Student: The target is coatomer subunit zeta from Cryptosporidium: MFDSIVGCILLDTDGNRIASRYYGNLENIGLADHAAQRQFEDQLHSKGQKLSGKTEAEALFVGEMLCLVRFAGDFSIYIVSSPSENELILFDVLNCIYNSLSIIIPGQLSKKGLFESLDTVHLIFDEVTDSSGILFETEAGAVCQRAQMQGSKALENTAFNQAFASAKENIMRGFL

The starting design is a 64-residue minibinder: MRRRRGGESSEEERERRLYNLKRIPRIMGEIYDTLLDNYGMSKEEAEEILKIYYKRLAKILLRV

Predicted complex (target, then binder):
Amino acid sequence: MFDSIVGCILLDTDGNRIASRYYGNLENIGLADHAAQRQFEDQLHSKGQKLSGKTEAEALFVGEMLCLVRFAGDFSIYIVSSPSENELILFDVLNCIYNSLSIIIPGQLSKKGLFESLDTVHLIFDEVTDSSGILFETEAGAVCQRAQMQGSKALENTAFNQAFASAKENIMRGFL
Amino acid sequence: MRRRRGGESSEEERERRLYNLKRIPRIMGEIYDTLLDNYGMSKEEAEEILKIYYKRLAKILLRV
Repeated sequence: MFDSIVGCILLDTDGNRIASRYYGNLENIGLADHAAQRQFEDQLHSKGQKLSGKTEAEALFVGEMLCLVRFAGDFSIYIVSSPSENELILFDVLNCIYNSLSIIIPGQLSKKGLFESLDTVHLIFDEVTDSSGILFETEAGAVCQRAQMQGSKALENTAFNQAFASAKENIMRGFL
Repeated sequence: MRRRRGGESSEEERERRLYNLKRIPRIMGEIYDTLLDNYGMSKEEAEEILKIYYKRLAKILLRV
């Protein structure tokens, strides 16, 4: 089976991209252009929000793409693949990402925690699949260990949190 | 994926470093888009945060 993951996408409750990774030959499926990706993510959000009352992963189609969505409080996780992919594989990928984020983000899993760990979020994406969307790992503990590369120092997060708090206060006011 | 090889040659080590070097600008671009383009952080507000992300990524990816 040559099927592969097309994308791993985190959206907030308004449908804005928190983080994403697309894989493979995106020209062949019309997703190479950033505007096309944004339009696709709007469709994901529009259809996915109809399922927002569910606590488990739910399947949907956006165009010809098979997608799974799971809601994690104030953000959602989408896994996107070709229509012929095995839904159970998408479920394993989605669960791996969800569990990996739960391990890394202290306390309640949240959009705020993601914004404080965007580097690690993207490192997690890279440990699950290669650039073609072919799976490396679906065990969350192993993914997190590789993504953090032996605990790249939590102490540096203190300086980051102080700088981010100053900038975030102005940005959060602007969001309102 | 590429980092665990007994008896790794100099060429294999160089390829692993190049792979990790290419990841840094891609990930930094995604962080930039999230903070500035999607959520409206100004360049001045983001500059300090982006420098910290770069240092963290370089520490992780280039020490391997």

How does it sit?

Tutor: All structures and outcomes here are computed predictions, untested by experiment. Two binder helices meet the target. On the first, Arg23 and Arg26 pair with target Asp126, Ile31 and Leu35 rest on target Leu118, and Tyr39 reaches target Phe115. On the second, Ile49 and Ile52 cover target Phe160, Arg56 pairs with target Asp119, and Leu57, Ile60 and Leu61 gather around target Leu123.

Student: Binder Glu30 pairs with target Arg17 and touches target His122, while Lys43 has no lasting contact. Explain what Glu30Arg + Lys43Glu does to binding.

Tutor: It greatly impairs predicted binding, and no reliable placement emerges. Arginine facing target Arg17 probably turns attraction into repulsion, though the two substitutions aren't separated.

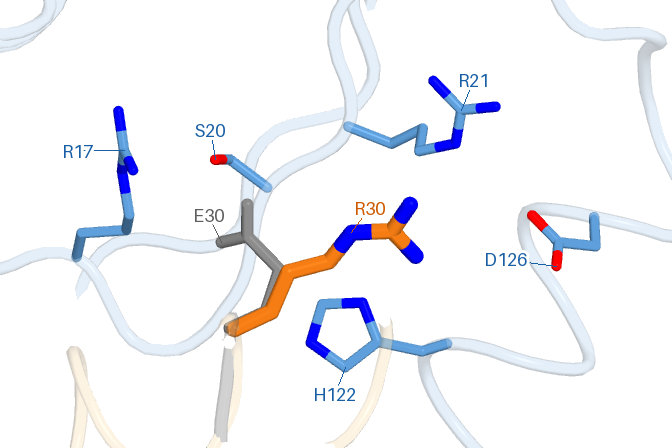
Glu30Arg is overlaid on the parent's pose near target Arg17 and His122, with the old side chain gray, the new one orange and target residues blue. In every panel, a dashed line is a polar contact in that particular model; the text goes by what most predictions agree on, which may be fewer bonds.

Student: Binder Arg56 pairs with target Asp119, and Ile60 touches target Leu123 and Met149. Is the Arg56Lys + Ile60Ala variant a weaker or stronger partner?

Tutor: Weaker, by prediction. Lysine keeps the salt bridge, but alanine only grazes target Leu123 and Gln150, so lost packing is a plausible cause.

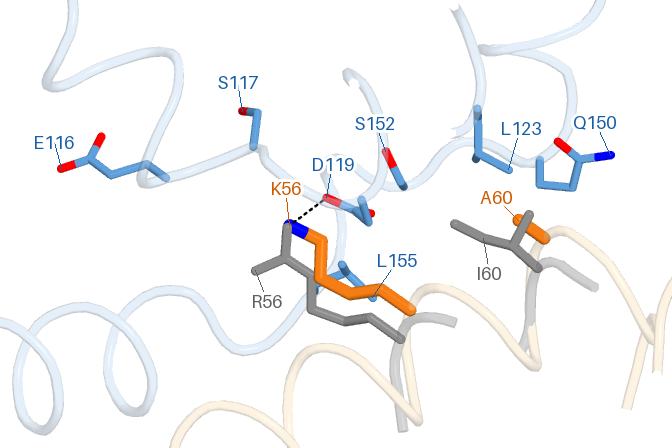
Arg56Lys + Ile60Ala is shown with target Asp119, Leu123 and Gln150.

Student: Binder Arg26 lies against target Arg21 and pairs with target Asp126; loop residue Arg3 has no regular partner. Classify Arg3Glu + Arg26Val: enhancing, neutral or detrimental?

Tutor: Detrimental to modelled affinity. Glu3 stays free, and Val26 hardly reaches target Arg21. Losing the salt bridge seems to outweigh relief from the neighboring positive charge.

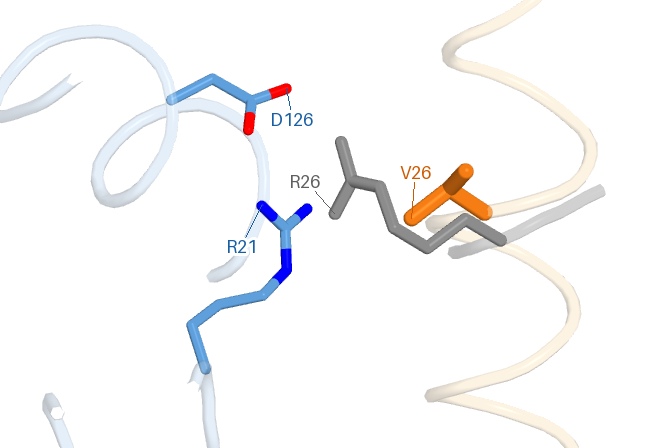
Arg26Val is shown with target Arg21 and Asp126.

Student: I'm thinking about Ile49Phe + Arg56Leu, where the parent sequence touches target Phe160 and Phe164 and pairs with target Asp119. Worth it?

Tutor: Probably not; binding is predicted to fall sharply. The binder shifts, with Phe49 against target Phe115, Ile171, Met172 and Phe175. Leu56 touches target Asp119 without balancing its charge, which may explain the loss.

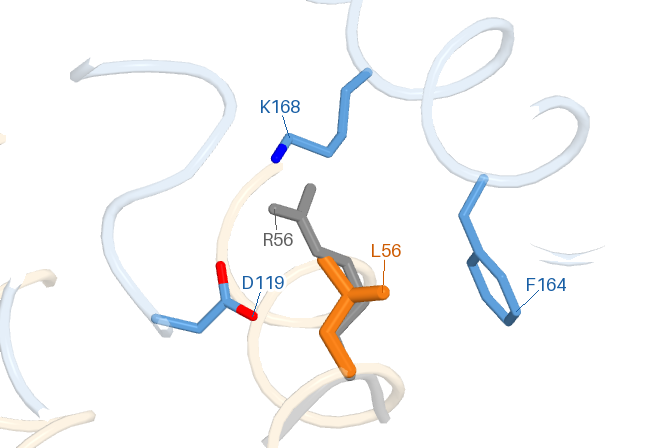
Arg56Leu is shown near target Asp119, with the parent overlaid on the variant's pose.

Student: Binder Leu35 rests on target Leu118, and Ile49 on target Phe160 and Phe164. What does Leu35Gln + Ile49Val do?

Tutor: It severely impairs predicted binding. In a shifted pose, Gln35 bonds to the backbone of target Ile18, while binder Thr34 loses that bond. Val49 merely brushes target Phe164. Both substitutions probably thin the hydrophobic contact.

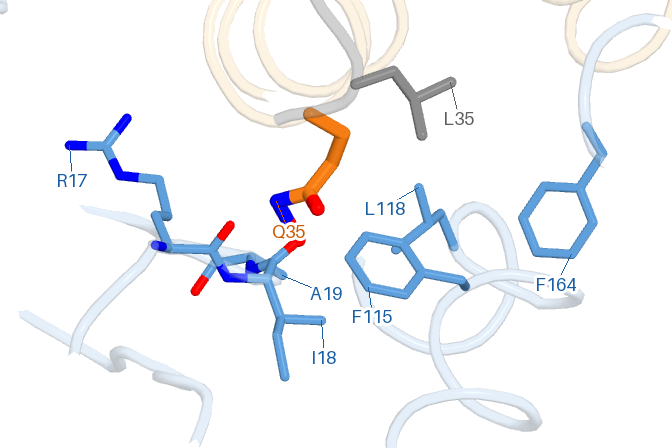
Leu35Gln is shown with target Ile18, Phe115 and Leu118.

Student: Binder Ile52 covers target Phe160, and Ile60 covers target Leu123 and Met149. Is Ile52Ser + Ile60Lys weaker or stronger?

Tutor: Much weaker, the prediction suggests. The binder moves, and Ser52 loses contact. Lys60 gains a salt bridge to target Asp119 and a hydrogen bond to target Thr120, apparently poor compensation for the nonpolar packing.

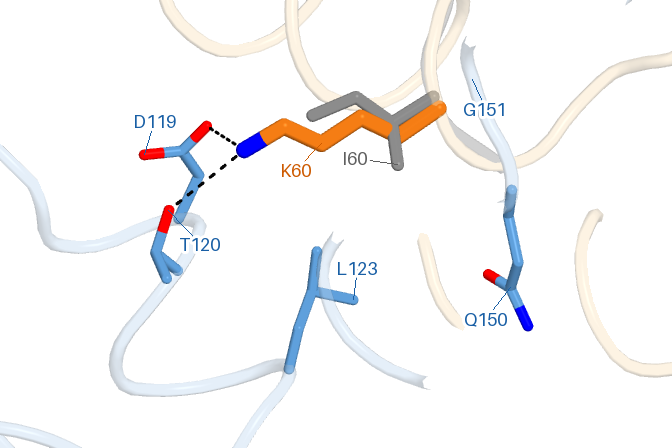
Ile60Lys is shown near target Asp119, Thr120 and Leu123, with the parent overlaid.

Student: How would you classify Glu30Met + Leu61Ile? The glutamate pairs with target Arg17, and the leucine touches target Leu123.

Tutor: Strongly detrimental to computed affinity. The pose changes, Met30 lies against target Arg21 and His122, and Ile61 still meets target Leu123. The missing salt bridge may matter, as may isoleucine's different branching.

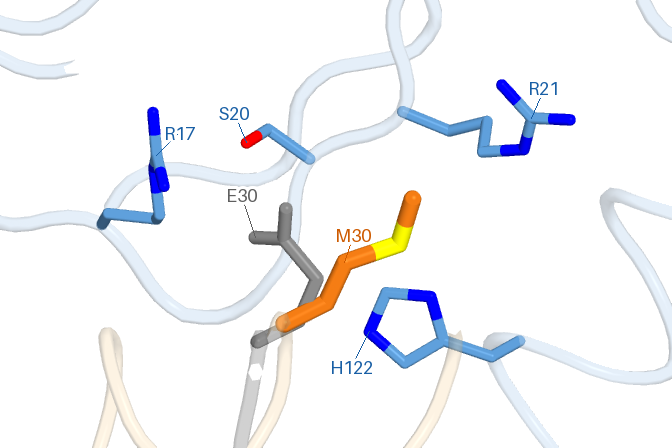
Glu30Met is shown with target Arg17, Arg21 and His122.

Student: Is Ile49Trp + Ile52Tyr worthwhile? Both isoleucines touch target Phe160, and Ile49 also meets target Phe164.

Tutor: Not for binding; little change is expected. The binder resettles with Trp49 on target Phe115 and Tyr52 bonded to the backbone of target Glu116. These gains may offset losses that include binder Glu30's salt bridge. The starting design remains the parent sequence.

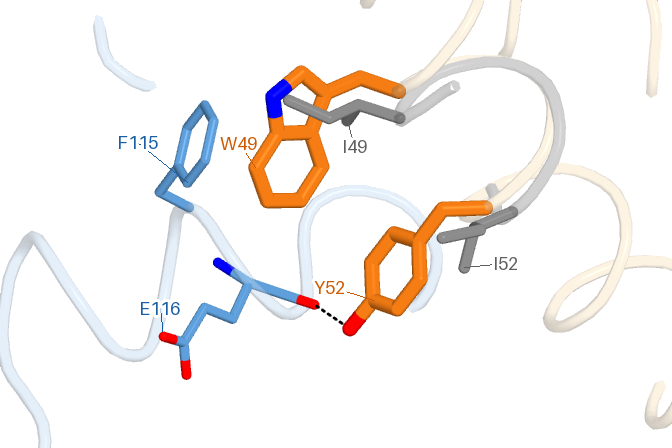
Ile49Trp + Ile52Tyr is shown near target Phe115 and Glu116, with the parent overlaid.

Student: Binder Asp37 has no stable contact, while Ile60 meets target Leu123 and Met149. Explain the effect of Asp37Glu + Ile60Thr.

Tutor: It enhances predicted binding, and both substitutions enter the parent sequence. Glu37 stays free. Thr60 keeps touching target Met149 and bonds to the backbone of target Gln150. Threonine offers both a methyl and a hydroxyl, which may suit this spot, though glutamate could also help by favoring a helix.

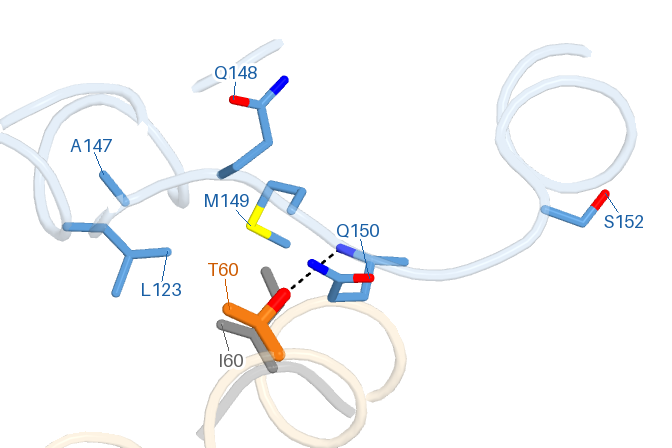
Ile60Thr is shown with target Leu123, Met149 and Gln150.

Student: Binder Tyr39 bonds to target Asp12 and touches target Asn16, Ile18, Lys111 and Phe115. Met41, in the binder's loop, meets target Ala167 and Ile171. Is Tyr39Asp + Met41Tyr weaker or stronger?

Tutor: Weaker, as modelled. The binder shifts, and neither new residue holds a contact. Aspartate is probably too short and polar to replace the ring.

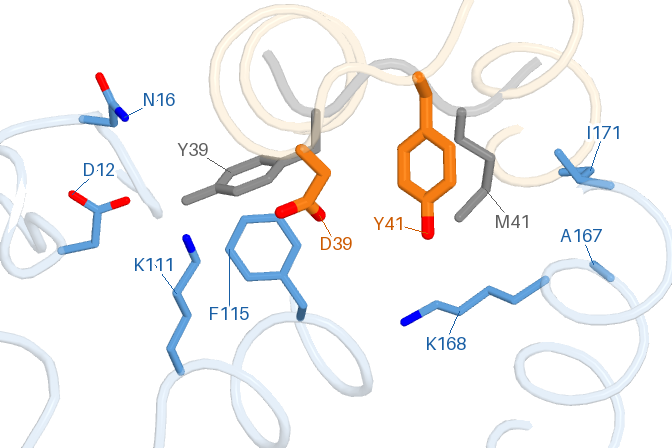
Tyr39Asp + Met41Tyr is shown with target Asp12, Lys111, Phe115 and Ile171.

Student: Classify Tyr39Phe + Ile49Phe. The tyrosine has those same contacts, and the isoleucine now touches target Phe160, Ala163 and Phe164.

Tutor: Enhancing, by prediction, and both join the parent sequence. Phe39 meets target Lys111, Phe115 and Phe175, while Phe49 meets target Phe115, Phe164 and Ile171. Binder Asn38 takes over the bond to target Asp12. The rings plausibly build an aromatic cluster, which hints that Arg56Leu was the liability when it accompanied Ile49Phe.

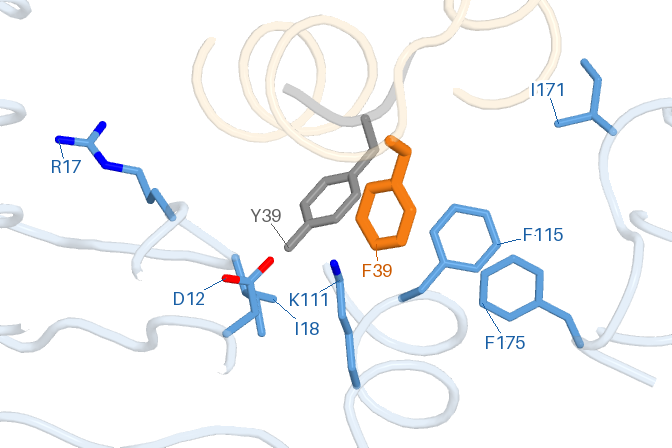
Tyr39Phe is shown with target Asp12, Lys111, Phe115 and Phe175.

Student: Binder Arg2 skims target Glu127 and Phe136, and Ile52 rests on target Phe160. Is Arg2Tyr + Ile52Val worth making?

Tutor: Not for binding; no real change is predicted, so the parent sequence stays. Tyr2 finds no partner. Val52 touches target Ala159 and Phe160, so a smaller hydrophobic residue seems sufficient.

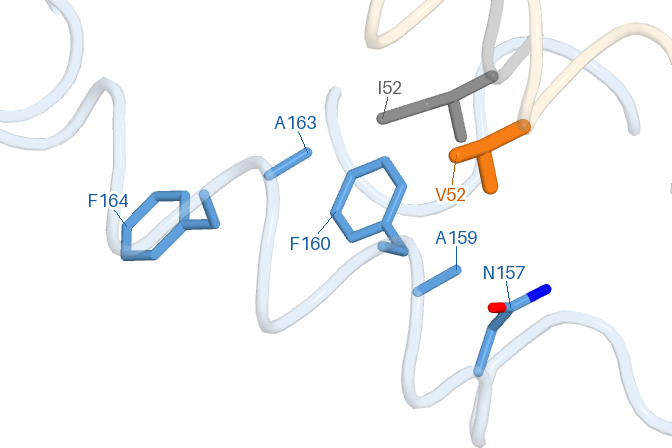
Ile52Val is shown with target Ala159 and Phe160.

Student: Binder Ile31 sits against target Leu118, Asp119 and His122, and Glu37 now bonds to target His34. What does Ile31Asp + Glu37Met do?

Tutor: It badly impairs predicted binding, leaving no dependable pose. Burying a carboxylate beside target Asp119 is the likelier problem, although methionine also gives up glutamate's hydrogen bond.

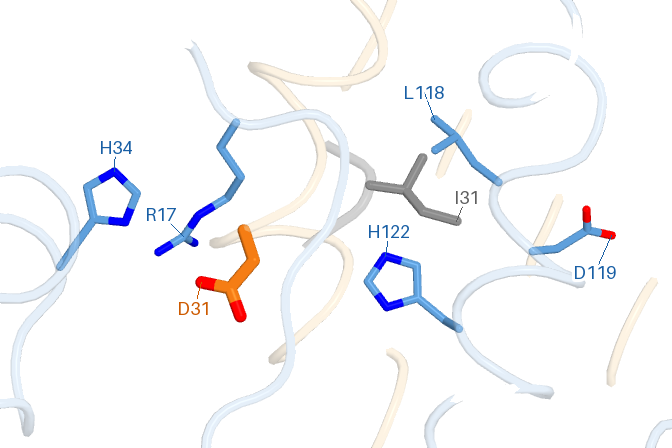
Ile31Asp is overlaid on the parent's pose near target Leu118, Asp119 and His122.

Student: Binder Asp33 grazes target His34, and Leu57 lies on target Asp119 and Leu123. Is Asp33Met + Leu57Lys a weaker or stronger partner?

Tutor: Far weaker in the prediction, with its placement uncertain. Lysine might seem a match for target Asp119, but burying its charge and losing leucine's packing probably cost more.

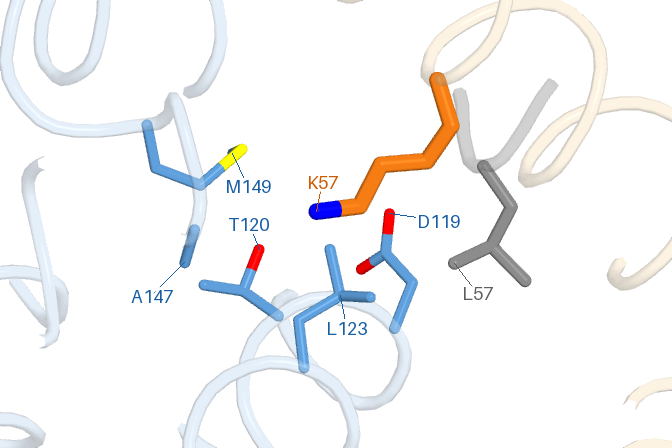
Leu57Lys is overlaid on the parent's pose near target Asp119 and Leu123.

Student: Binder Phe39 touches target Lys111, Phe115 and Phe175, while Glu45 now has no firm contact. How does Phe39Tyr + Glu45Asp classify?

Tutor: Detrimental to predicted affinity. Tyr39 keeps those neighbors and Asp45 reaches target Lys168 and Ile171, but binder Thr34 and Asn38 lose hydrogen bonds. The added hydroxyl may disturb that network, or aspartate may weaken the second helix.

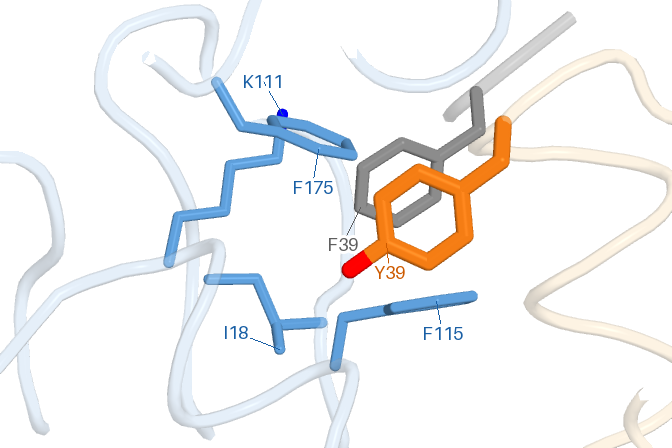
Phe39Tyr is shown with target Lys111, Phe115 and Phe175.

Student: What about Glu30Tyr + Asp33Glu? Glu30 pairs with target Arg17, and Asp33 just reaches target His34. Worth it?

Tutor: Binding is expected to stay about level, so it isn't kept. Tyr30 lies on target Arg21 and His122, while Glu33 pairs with target Arg17 and bonds to target His34. Relocating the salt bridge may explain why this variant tolerates replacing Glu30.

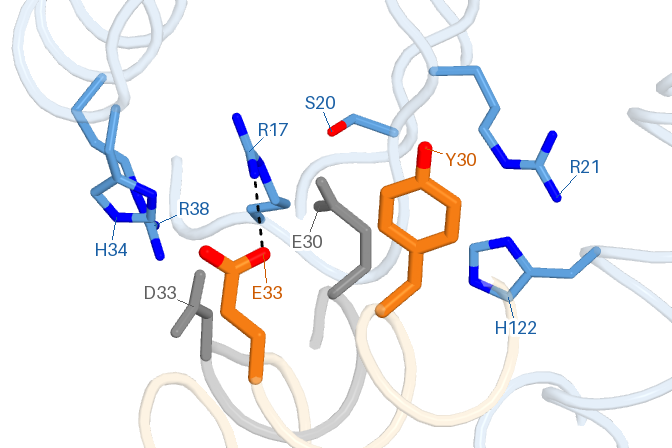
Glu30Tyr + Asp33Glu is shown with target Arg17, Arg21, His34 and His122.

Student: Binder Glu37 bonds to target His34, and Glu48 has no consistent partner. Explain what Glu37Arg + Glu48Asp does.

Tutor: It leaves predicted binding essentially unchanged, and the parent sequence stands. Asp48 stays free, and Arg37 loses the bond and approaches the like charge of target Arg38. A new salt bridge from binder Lys59 to target Glu156 may compensate.

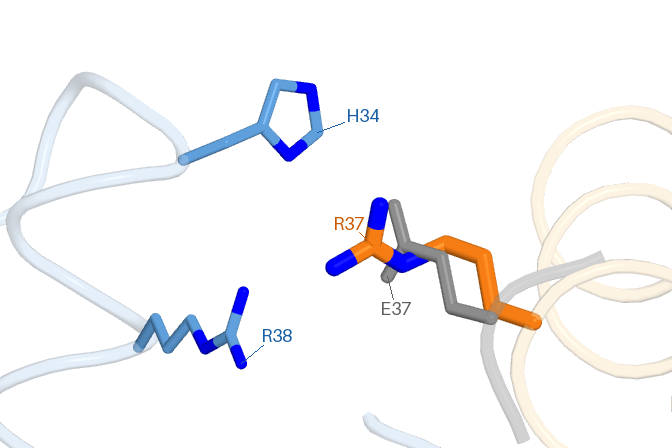
Glu37Arg is shown with target His34 and Arg38.

Student: Binder Asn38 bonds to target Asp12, Lys111 and the Arg17 backbone, and Phe49 touches target Phe115, Phe164 and Ile171. Is Asn38Ser + Phe49Leu weaker or stronger?

Tutor: Apparently neither, as modelled, so it isn't carried forward. Ser38 retains the backbone bond, and Leu49 meets target Phe115, Phe160 and Ala163. This hydrophobic patch seems to accept several shapes.

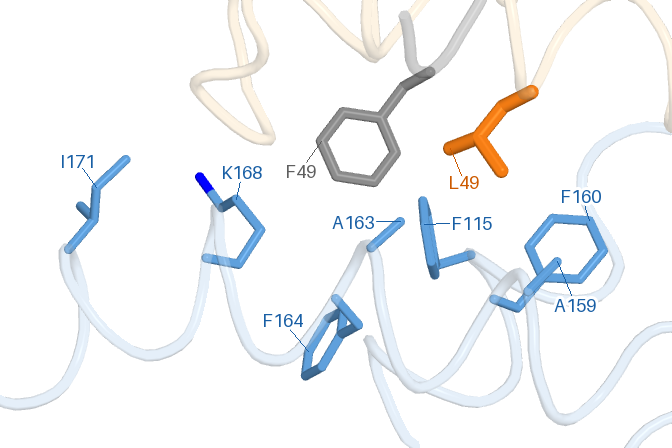
Phe49Leu is shown with target Phe115, Phe160, Ala163 and Phe164.

Student: Which design is best overall?

Tutor: The predictions favor the one carrying Asp37Glu + Tyr39Phe + Ile49Phe + Ile60Thr: MRRRRGGESSEEERERRLYNLKRIPRIMGEIYDTLLENFGMSKEEAEEFLKIYYKRLAKTLLRV

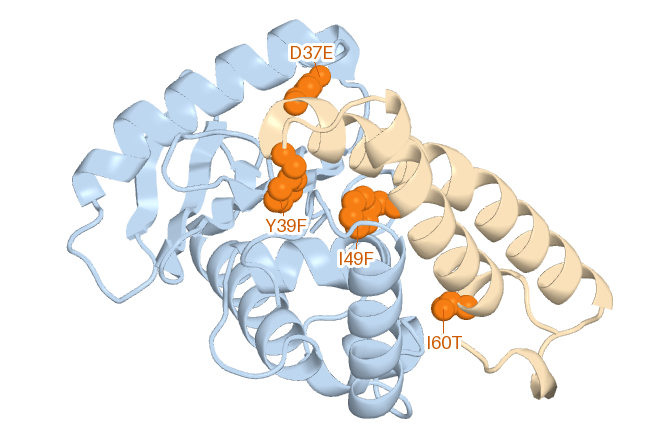
The final complex has the target in pale blue, the binder in pale orange and side chains that differ from the start as orange spheres.

Student: What does this target want from a binder?

Tutor: The predictions favor a hydrophobic center bordered by matched charges, although paired substitutions leave individual roles inferred. On the binder, that means Ile31 and Leu35 facing target Leu118 and Phe115, Leu57 and Leu61 on target Leu123, and phenylalanine at 39. Position 49 suits a sizable hydrophobic residue, such as phenylalanine or leucine, and 52 accepts isoleucine or valine against target Phe160.

Around that center, they favor binder Arg26 for target Asp126, Arg56 for target Asp119, and an acid at 30 or 33 for target Arg17. Threonine suits binder position 60, although in the final complex it simply touches target Gln148, so its earlier hydrogen bond may not be the reason. Positions 37 and 38 appear more forgiving.

They disfavor charges at binder positions 31, 39 and 57, arginine at 30, alanine or lysine at 60, and nonpolar replacements for the arginines at 26 and 56.